# Redesigning a minibinder for the encapsulin shell protein PF1875

The target was putative type 4B encapsulin shell protein PF1875, from Pyrococcus furiosus.

Target sequence: MENNNIMSQVKEIIEAAIKELEDDGFEPDIILAGPIFIRYLPEDVRLKVYEIEELGSDAIIADSKYLGQIKKAAKRISIDPLLQEKEWEKIIEEIPTQE

Starting minibinder: NDKKIVKIIRKIMLKIVKVYEKLEKNEGGDGDLEKKLEKKLKKLFKKLFKNLKKLEGSKVYEKVQKYVMIFSIMAQAPGLPVKTIRAFYNRITQ

Co-folded model of the target and the binder:
């Protein structure tokens, strides 16, 4: 099933982002996710989830202990590469509310 | 009072957005200006969280704390377009 394949790939992307933050000494606990991204969010993610309309197909994984500090304890990820091809072209050209 | 503190928080958040807009405009440009703006961001974020702390115990604290947290994460995320941060700010302060 197409959604299950994408959801599995999203899980891998999330796990990679968490690992990168952990390698830098952070302990991620939050994911901000756009509405398109959240459609493919695995049920077993152990981050606190906030849906943010403006993020669209993007998400941001972060360590909330570093708020107010410029330490880049956050990582931006996206499902746009997984939605490539004709679907991506349509999505970009047909986002009139962003204009 | 709580309304005054919330207004201050909104003003600081707008100043932060404007600094990020200047950083985006200066991309690939003057490195001394970039460092100056980054120092300004550090001070503005410090001031933002100091004012948020003044709302502890208030009726509005949980909501404001949530928006400040989300704003701060979005603003500090590498590569997020400033336009997205501005749109979020506009939506939560309308």
């Amino acid at each position: 099933m197409e959604n299950n394949n994408i959801m599995s790939q999203v899980k891998e992307i999330i796990e990679a982002a968490i690992k990168e933050l952990e390698d830098d000494g952070f302990e991620p606990d939050i994911i901000l996710a756009g509405p398109i991204f959240i459609r493919y969010l695995p049920e077993d993610v152990r981050l606190k989830v906030y849906e943010i309309e403006e993020l669209g197909s993007d998400a941001i994984i972060a360590d909330s202990k570093y708020l107010g500090q410029i330490k880049k304890a956050a990582k931006r990820i996206s499902i746009d590469p997984l939605l490539q091809e004709k679907e991506w072209e349509k999505i970009i050209e047909e986002i009139p509310t962003q204009e | 009072n709580d309304k005054k503190i919330v207004k201050i928080i909104r003003k600081i958040m707008l100043k932060i957005v404007k600094v990020y807009e200047k950083l985006e405009k200066n991309e690939g440009g003057d490195g001394d200006l970039e460092k100056k703006l980054e120092k300004k961001l550090k001070k503005l974020f410090k001031k933002l969280f100091k004012n948020l702390k003044k709302l502890e115990g208030s009726k509005v604290y949980e909501k404001v704390q949530k928006y400040v947290m989300i704003f701060s994460i979005m603003a500090q995320a590498p590569g997020l377009p400033v336009k997205t941060i501005r749109a979020f700010y506009n939506r939560i302060t309308q």

All structures and binding outcomes here were computed, and none was measured.

Step 1. With the starting design as the baseline, G79Q+T84N lowered predicted affinity. Binder loop position 79 kept its backbone hydrogen bond to target R76, while position 84, in helix 4, traded packing against target E54 for a hydrogen bond to its backbone. Polar contacts appeared elsewhere, but binder F45 lost target G68 and I70, and binder M74 lost target I60. The lost packing may have outweighed the gains, and the start remained the working design.

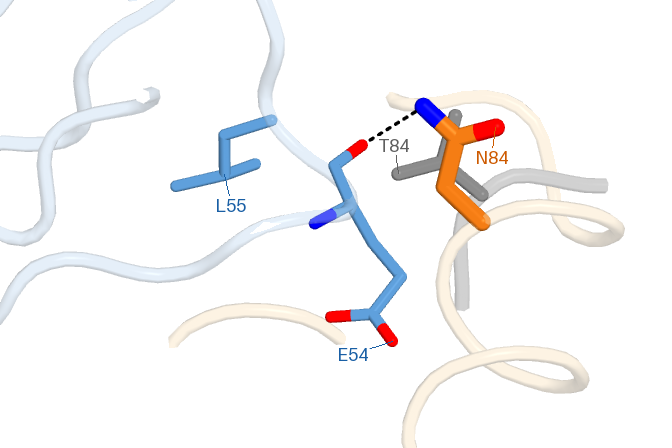
Binder change T84N beside target E54 and L55, with the old side chain gray, the new one orange and target residues blue. Throughout, dashed lines are the polar contacts of just the one model drawn; only those that persist from model to model count as bonds in the text.

Step 2. The S72T+A77V variant was predicted to engage the target slightly more strongly than the working design. In binder helix 3, T72 rested against target L67, which serine had only grazed. In the following loop, A77 had reached just target I60, whereas valine also met A74, K75 and R76. Either enlargement could have improved the fit, although binder F45 and M74 lost some packing. Both changes were kept.

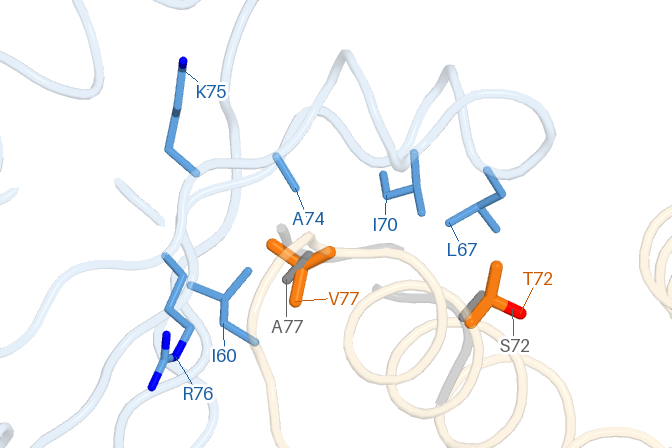
Binder changes S72T+A77V with target I60, L67, A74, K75 and R76.

Step 3. The computed effect of Q76E on binding, judged against the working design, was an improvement. The binder's glutamine, in helix 3, had touched target I70 and hydrogen-bonded to its backbone. Glutamate bonded to the backbone of both G68 and I70 in that target loop and lay against G68. A carboxylate is a good partner for backbone NH groups, which may explain the gain. Binder F45 also recovered its contacts, and binder P78 met target K72. Q76E was carried forward.

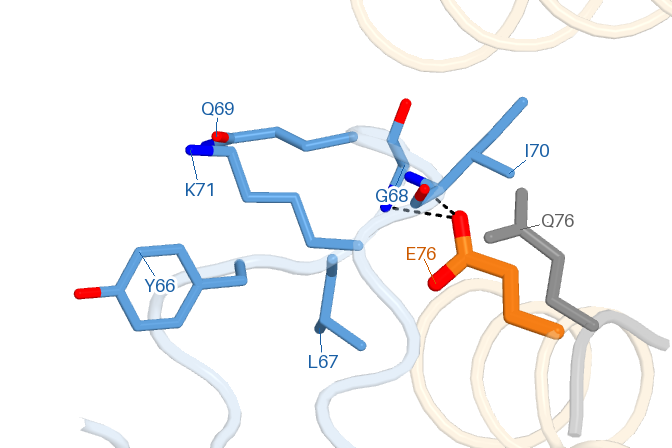
Binder change Q76E alongside target residues Y66 through K71.

Step 4. Relative to the working design, V77A+L80I reduced predicted affinity. Alanine in the binder loop kept target I60 but gave up A74, K75 and R76. Nearby, binder position 80 switched from target L55 to I60 while still touching R76. A less completely filled site around position 77 was a plausible cause, though L80I may have contributed. Neither change was kept.

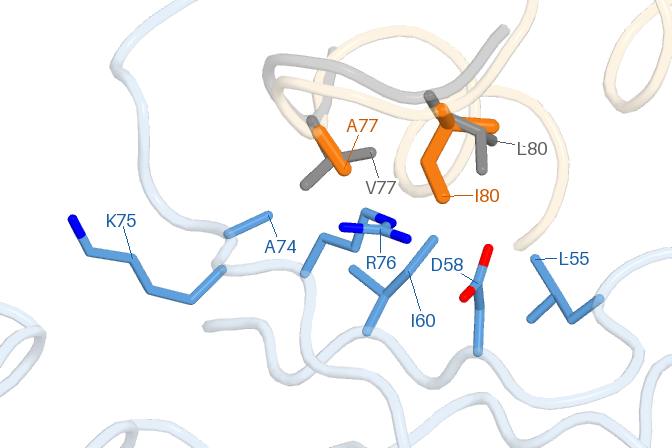
Binder changes V77A+L80I with target L55, I60, A74, K75 and R76.

Step 5. The I73N+T84Y variant was predicted to bind far less strongly than the working design. No reliable bound arrangement emerged, leaving only the old contacts as clues. Binder I73, in helix 3, had sat against target I30, L32, I60, A62 and L67, a hydrophobic patch that probably suited polar asparagine poorly. The bulky tyrosine may also have crowded target E54. The pair was discarded.

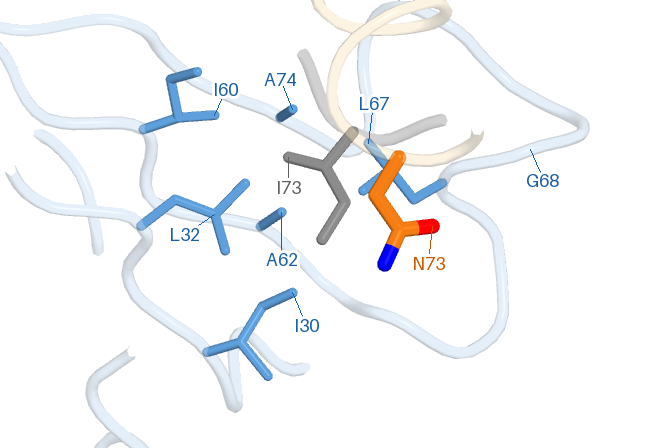
Binder change I73N with target I30, L32, I60, A62 and L67.

Step 6. The modelled effect of E38Y+V82A was a slight improvement in binding over the working design. Binder E38, in helix 2, had made no lasting target contact, but tyrosine reached I70 in the target's loop. Binder position 82, in helix 4, had no steady partner before or after, and binder L80 lost target R76. An aromatic ring covering an isoleucine could account for the gain, but the changes were not tested apart. Both joined the working design.

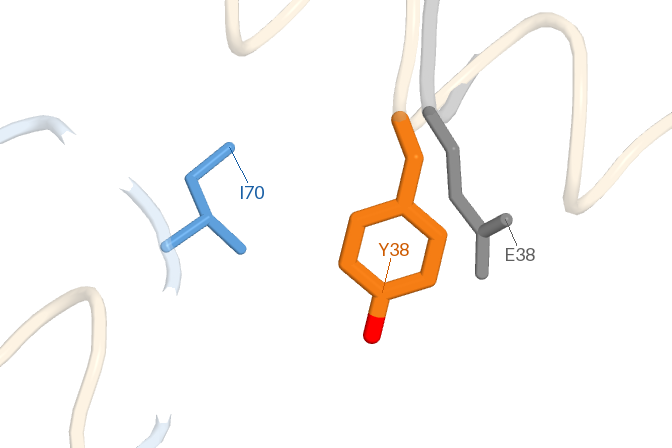
Binder change E38Y next to target I70.

Step 7. With the working design as the baseline, F49I+T72I lowered expected affinity. Binder F49, in helix 2, had leaned on target L67, and the shorter isoleucine only brushed L67 and G68. Binder position 72 still touched target L67. Losing the ring's reach, or adding bulk at 72, may have spoiled the fit, despite new contacts from binder L41 and K42 to target I70. Both changes were dropped.

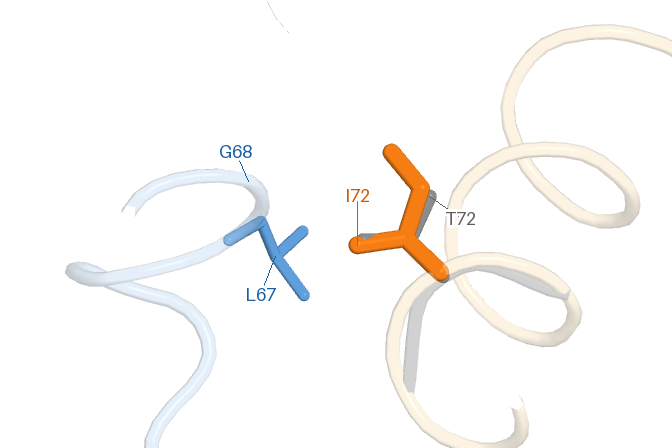
Binder change T72I beside target L67 and G68.

Step 8. The E76Q variant engaged the target less strongly than the working design in the prediction. By now the binder's glutamate hydrogen-bonded to the backbone of target G68, Q69 and I70. Glutamine retained the bonds to G68 and Q69, but lost the bond to I70 and the packing against G68. This lone reversal agreed with step 3, suggesting that the loop preferred a charged acceptor to a neutral amide. E76 stayed.

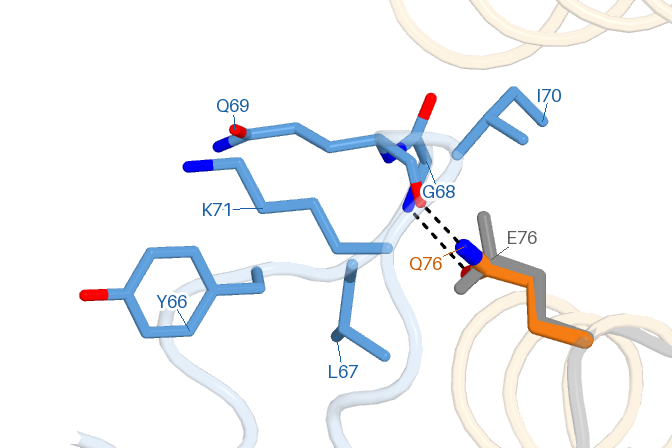
Binder change E76Q alongside target residues Y66 through K71.

Step 9. The predicted effect of V77Y+A87P was a large reduction in binding against the working design. The complex could not be modelled with confidence, so the new contacts were unknown. Tyrosine may have been too large for valine's place by target I60, A74, K75 and R76. Binder A87 had scarcely reached target E54, but proline there could have distorted helix 4. Neither change was adopted.

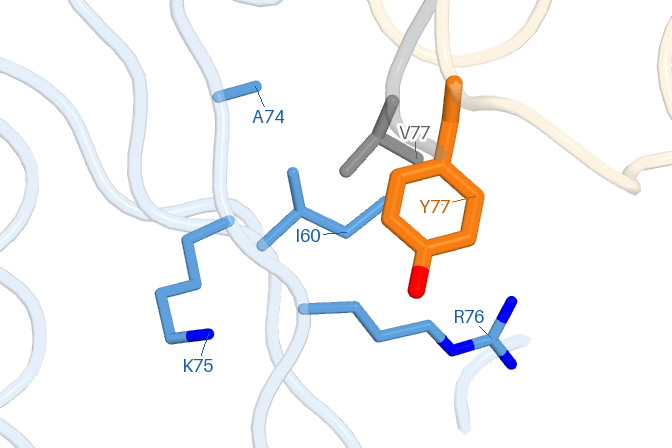
Binder change V77Y with target I60, A74, K75 and R76.

Step 10. Compared with the working design, E56K+T93V left predicted affinity about the same. Neither binder position, 56 in a loop or 93 in helix 4, touched the target consistently before or after. That probably explains why even a charge reversal mattered little. The working design was unchanged.

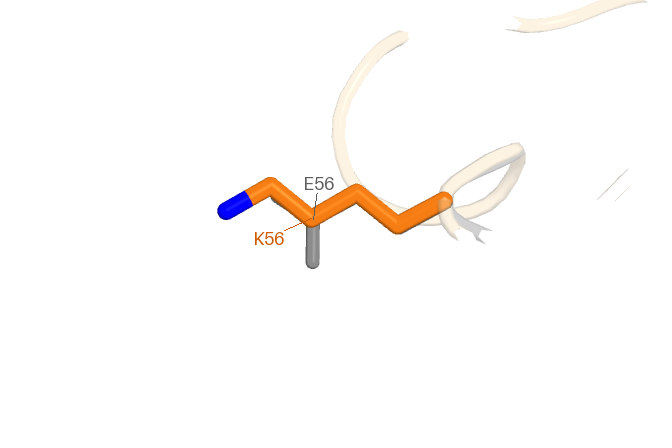
Binder change E56K, with no target residue near enough to be drawn.

Step 11. The T72L variant was computed to bind less strongly than the working design. Leucine touched target L67 as threonine had, but binder E76 lost its packing against target G68 and its hydrogen bond to the Q69 backbone. The larger side chain may have disturbed this neighbor, a helical turn away. Step 7 was also consistent with limited room here, and T72 was retained.

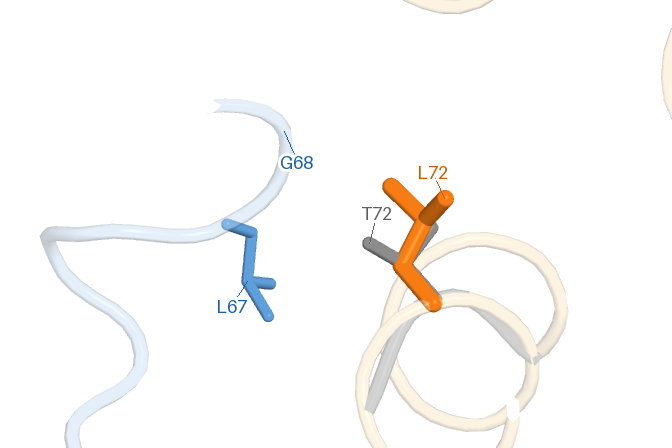
Binder change T72L beside target L67 and G68.

Step 12. The effect of K42V on predicted binding, judged against the working design, was roughly neutral. Lysine and valine alike only skimmed target I70 from binder helix 2, so this peripheral position seemed to have little to gain or lose. The change was not kept.

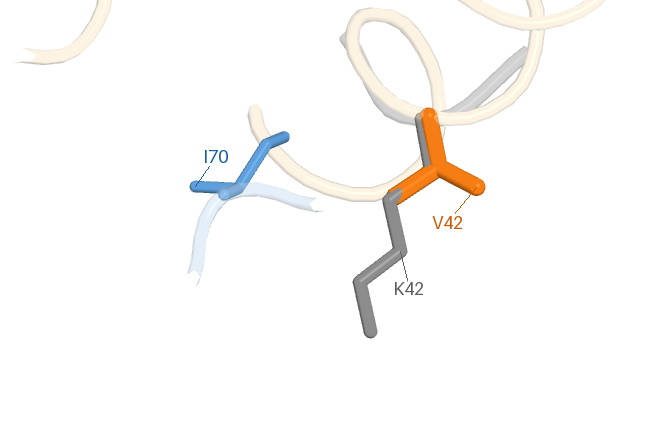
Binder change K42V next to target I70.

Step 13. Against the working design, V77R+T84N sharply lowered modelled affinity. The binder's arginine still touched target I60 and R76, but lost A74 and K75 and brought its positive charge close to that of R76. Binder N84 bonded to the backbone of target E54, while binder Y38 and F45 lost target I70. Repulsion was a likely culprit, though T84N had also been part of the setback in step 1. Both changes were rejected.

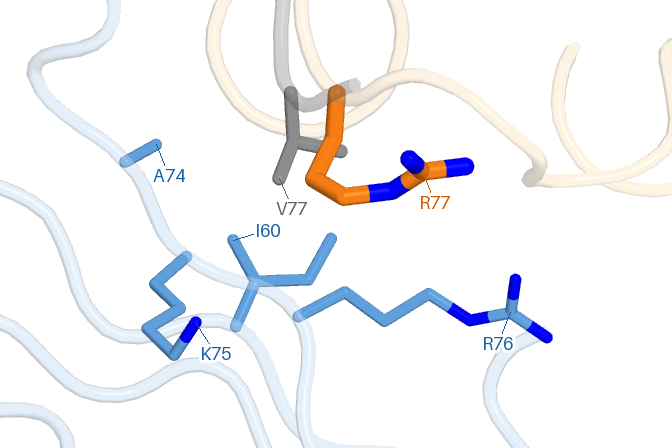
Binder change V77R with target I60, A74, K75 and R76.

Step 14. The V77A+Y89F variant was expected to hold the target less tightly than the working design. Alanine again gave up target A74, K75 and R76, and binder E76 lost part of its hold on the target loop. Binder position 89, in helix 4, had no stable target contact with either ring. Together with step 4, this pointed to the loss of valine without isolating it. The pair was set aside.

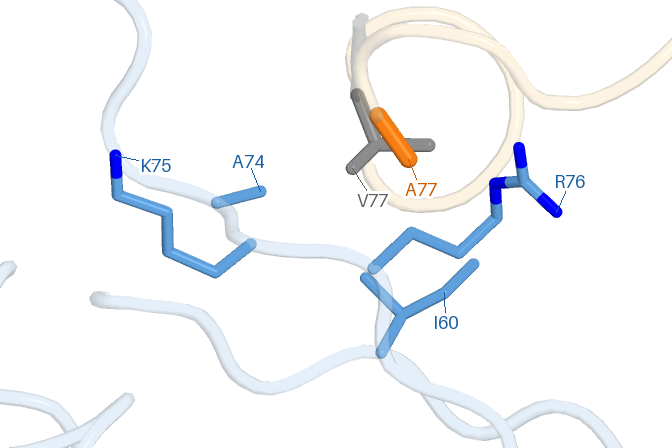
Binder change V77A with target I60, A74, K75 and R76.

Step 15. The computed effect of K3I+M74L on binding was about neutral relative to the working design. Binder position 3, in helix 1, stayed out of the interface. In helix 3, position 74 exchanged target I52 for L32 and L55, perhaps an even trade of hydrophobic contacts. Neither change was carried forward.

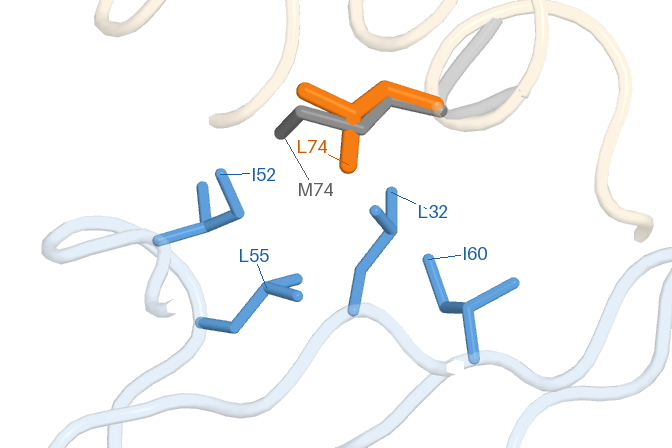
Binder change M74L with target L32, I52, L55 and I60.

The best design overall came from step 6 and carried E38Y+S72T+Q76E+A77V+V82A. It was predicted to bind far better than the start, with a confidently modelled interface.

Final sequence: NDKKIVKIIRKIMLKIVKVYEKLEKNEGGDGDLEKKLYKKLKKLFKKLFKNLKKLEGSKVYEKVQKYVMIFTIMAEVPGLPAKTIRAFYNRITQ

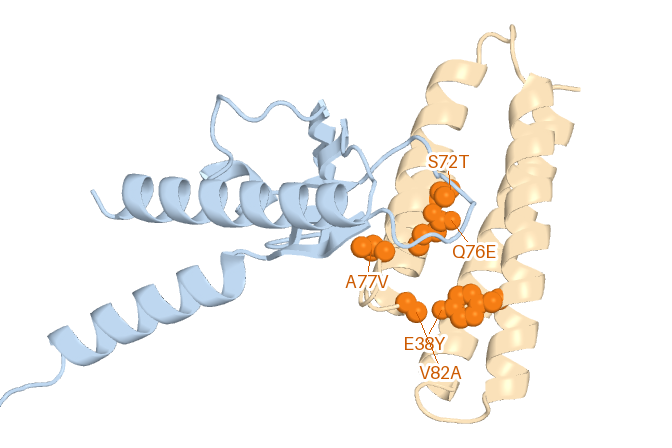
The whole final complex, with the target pale blue, the binder pale orange and side chains that differ from the start as orange spheres.

The predictions favored a hydrophobic face on binder helix 3, with I73 against target I30, L32, I60, A62 and L67, supported by binder M69, I70 and M74. Leucine was tolerated at 74. From helix 2, aromatic Y38, F45 and F49 covered the target loop from L67 to I70. On helix 4, binder T84 and F88 met target E54, and binder R91 formed salt bridges with target E53 and E54, although F88 and R91 were never varied.

The clearest preference was for glutamate at binder position 76, accepting hydrogen bonds from the target loop's backbone. Modest, branched side chains appeared to suit the positions nearby: threonine at 72 and valine at 77. The predictions argued against leucine at 72 and glutamine at 76. Less certainly, because the changes came in pairs, they discouraged a polar residue at 73, loss of the ring at 49, proline within helix 4, and anything tiny, bulky or positively charged at 77, beside target R76.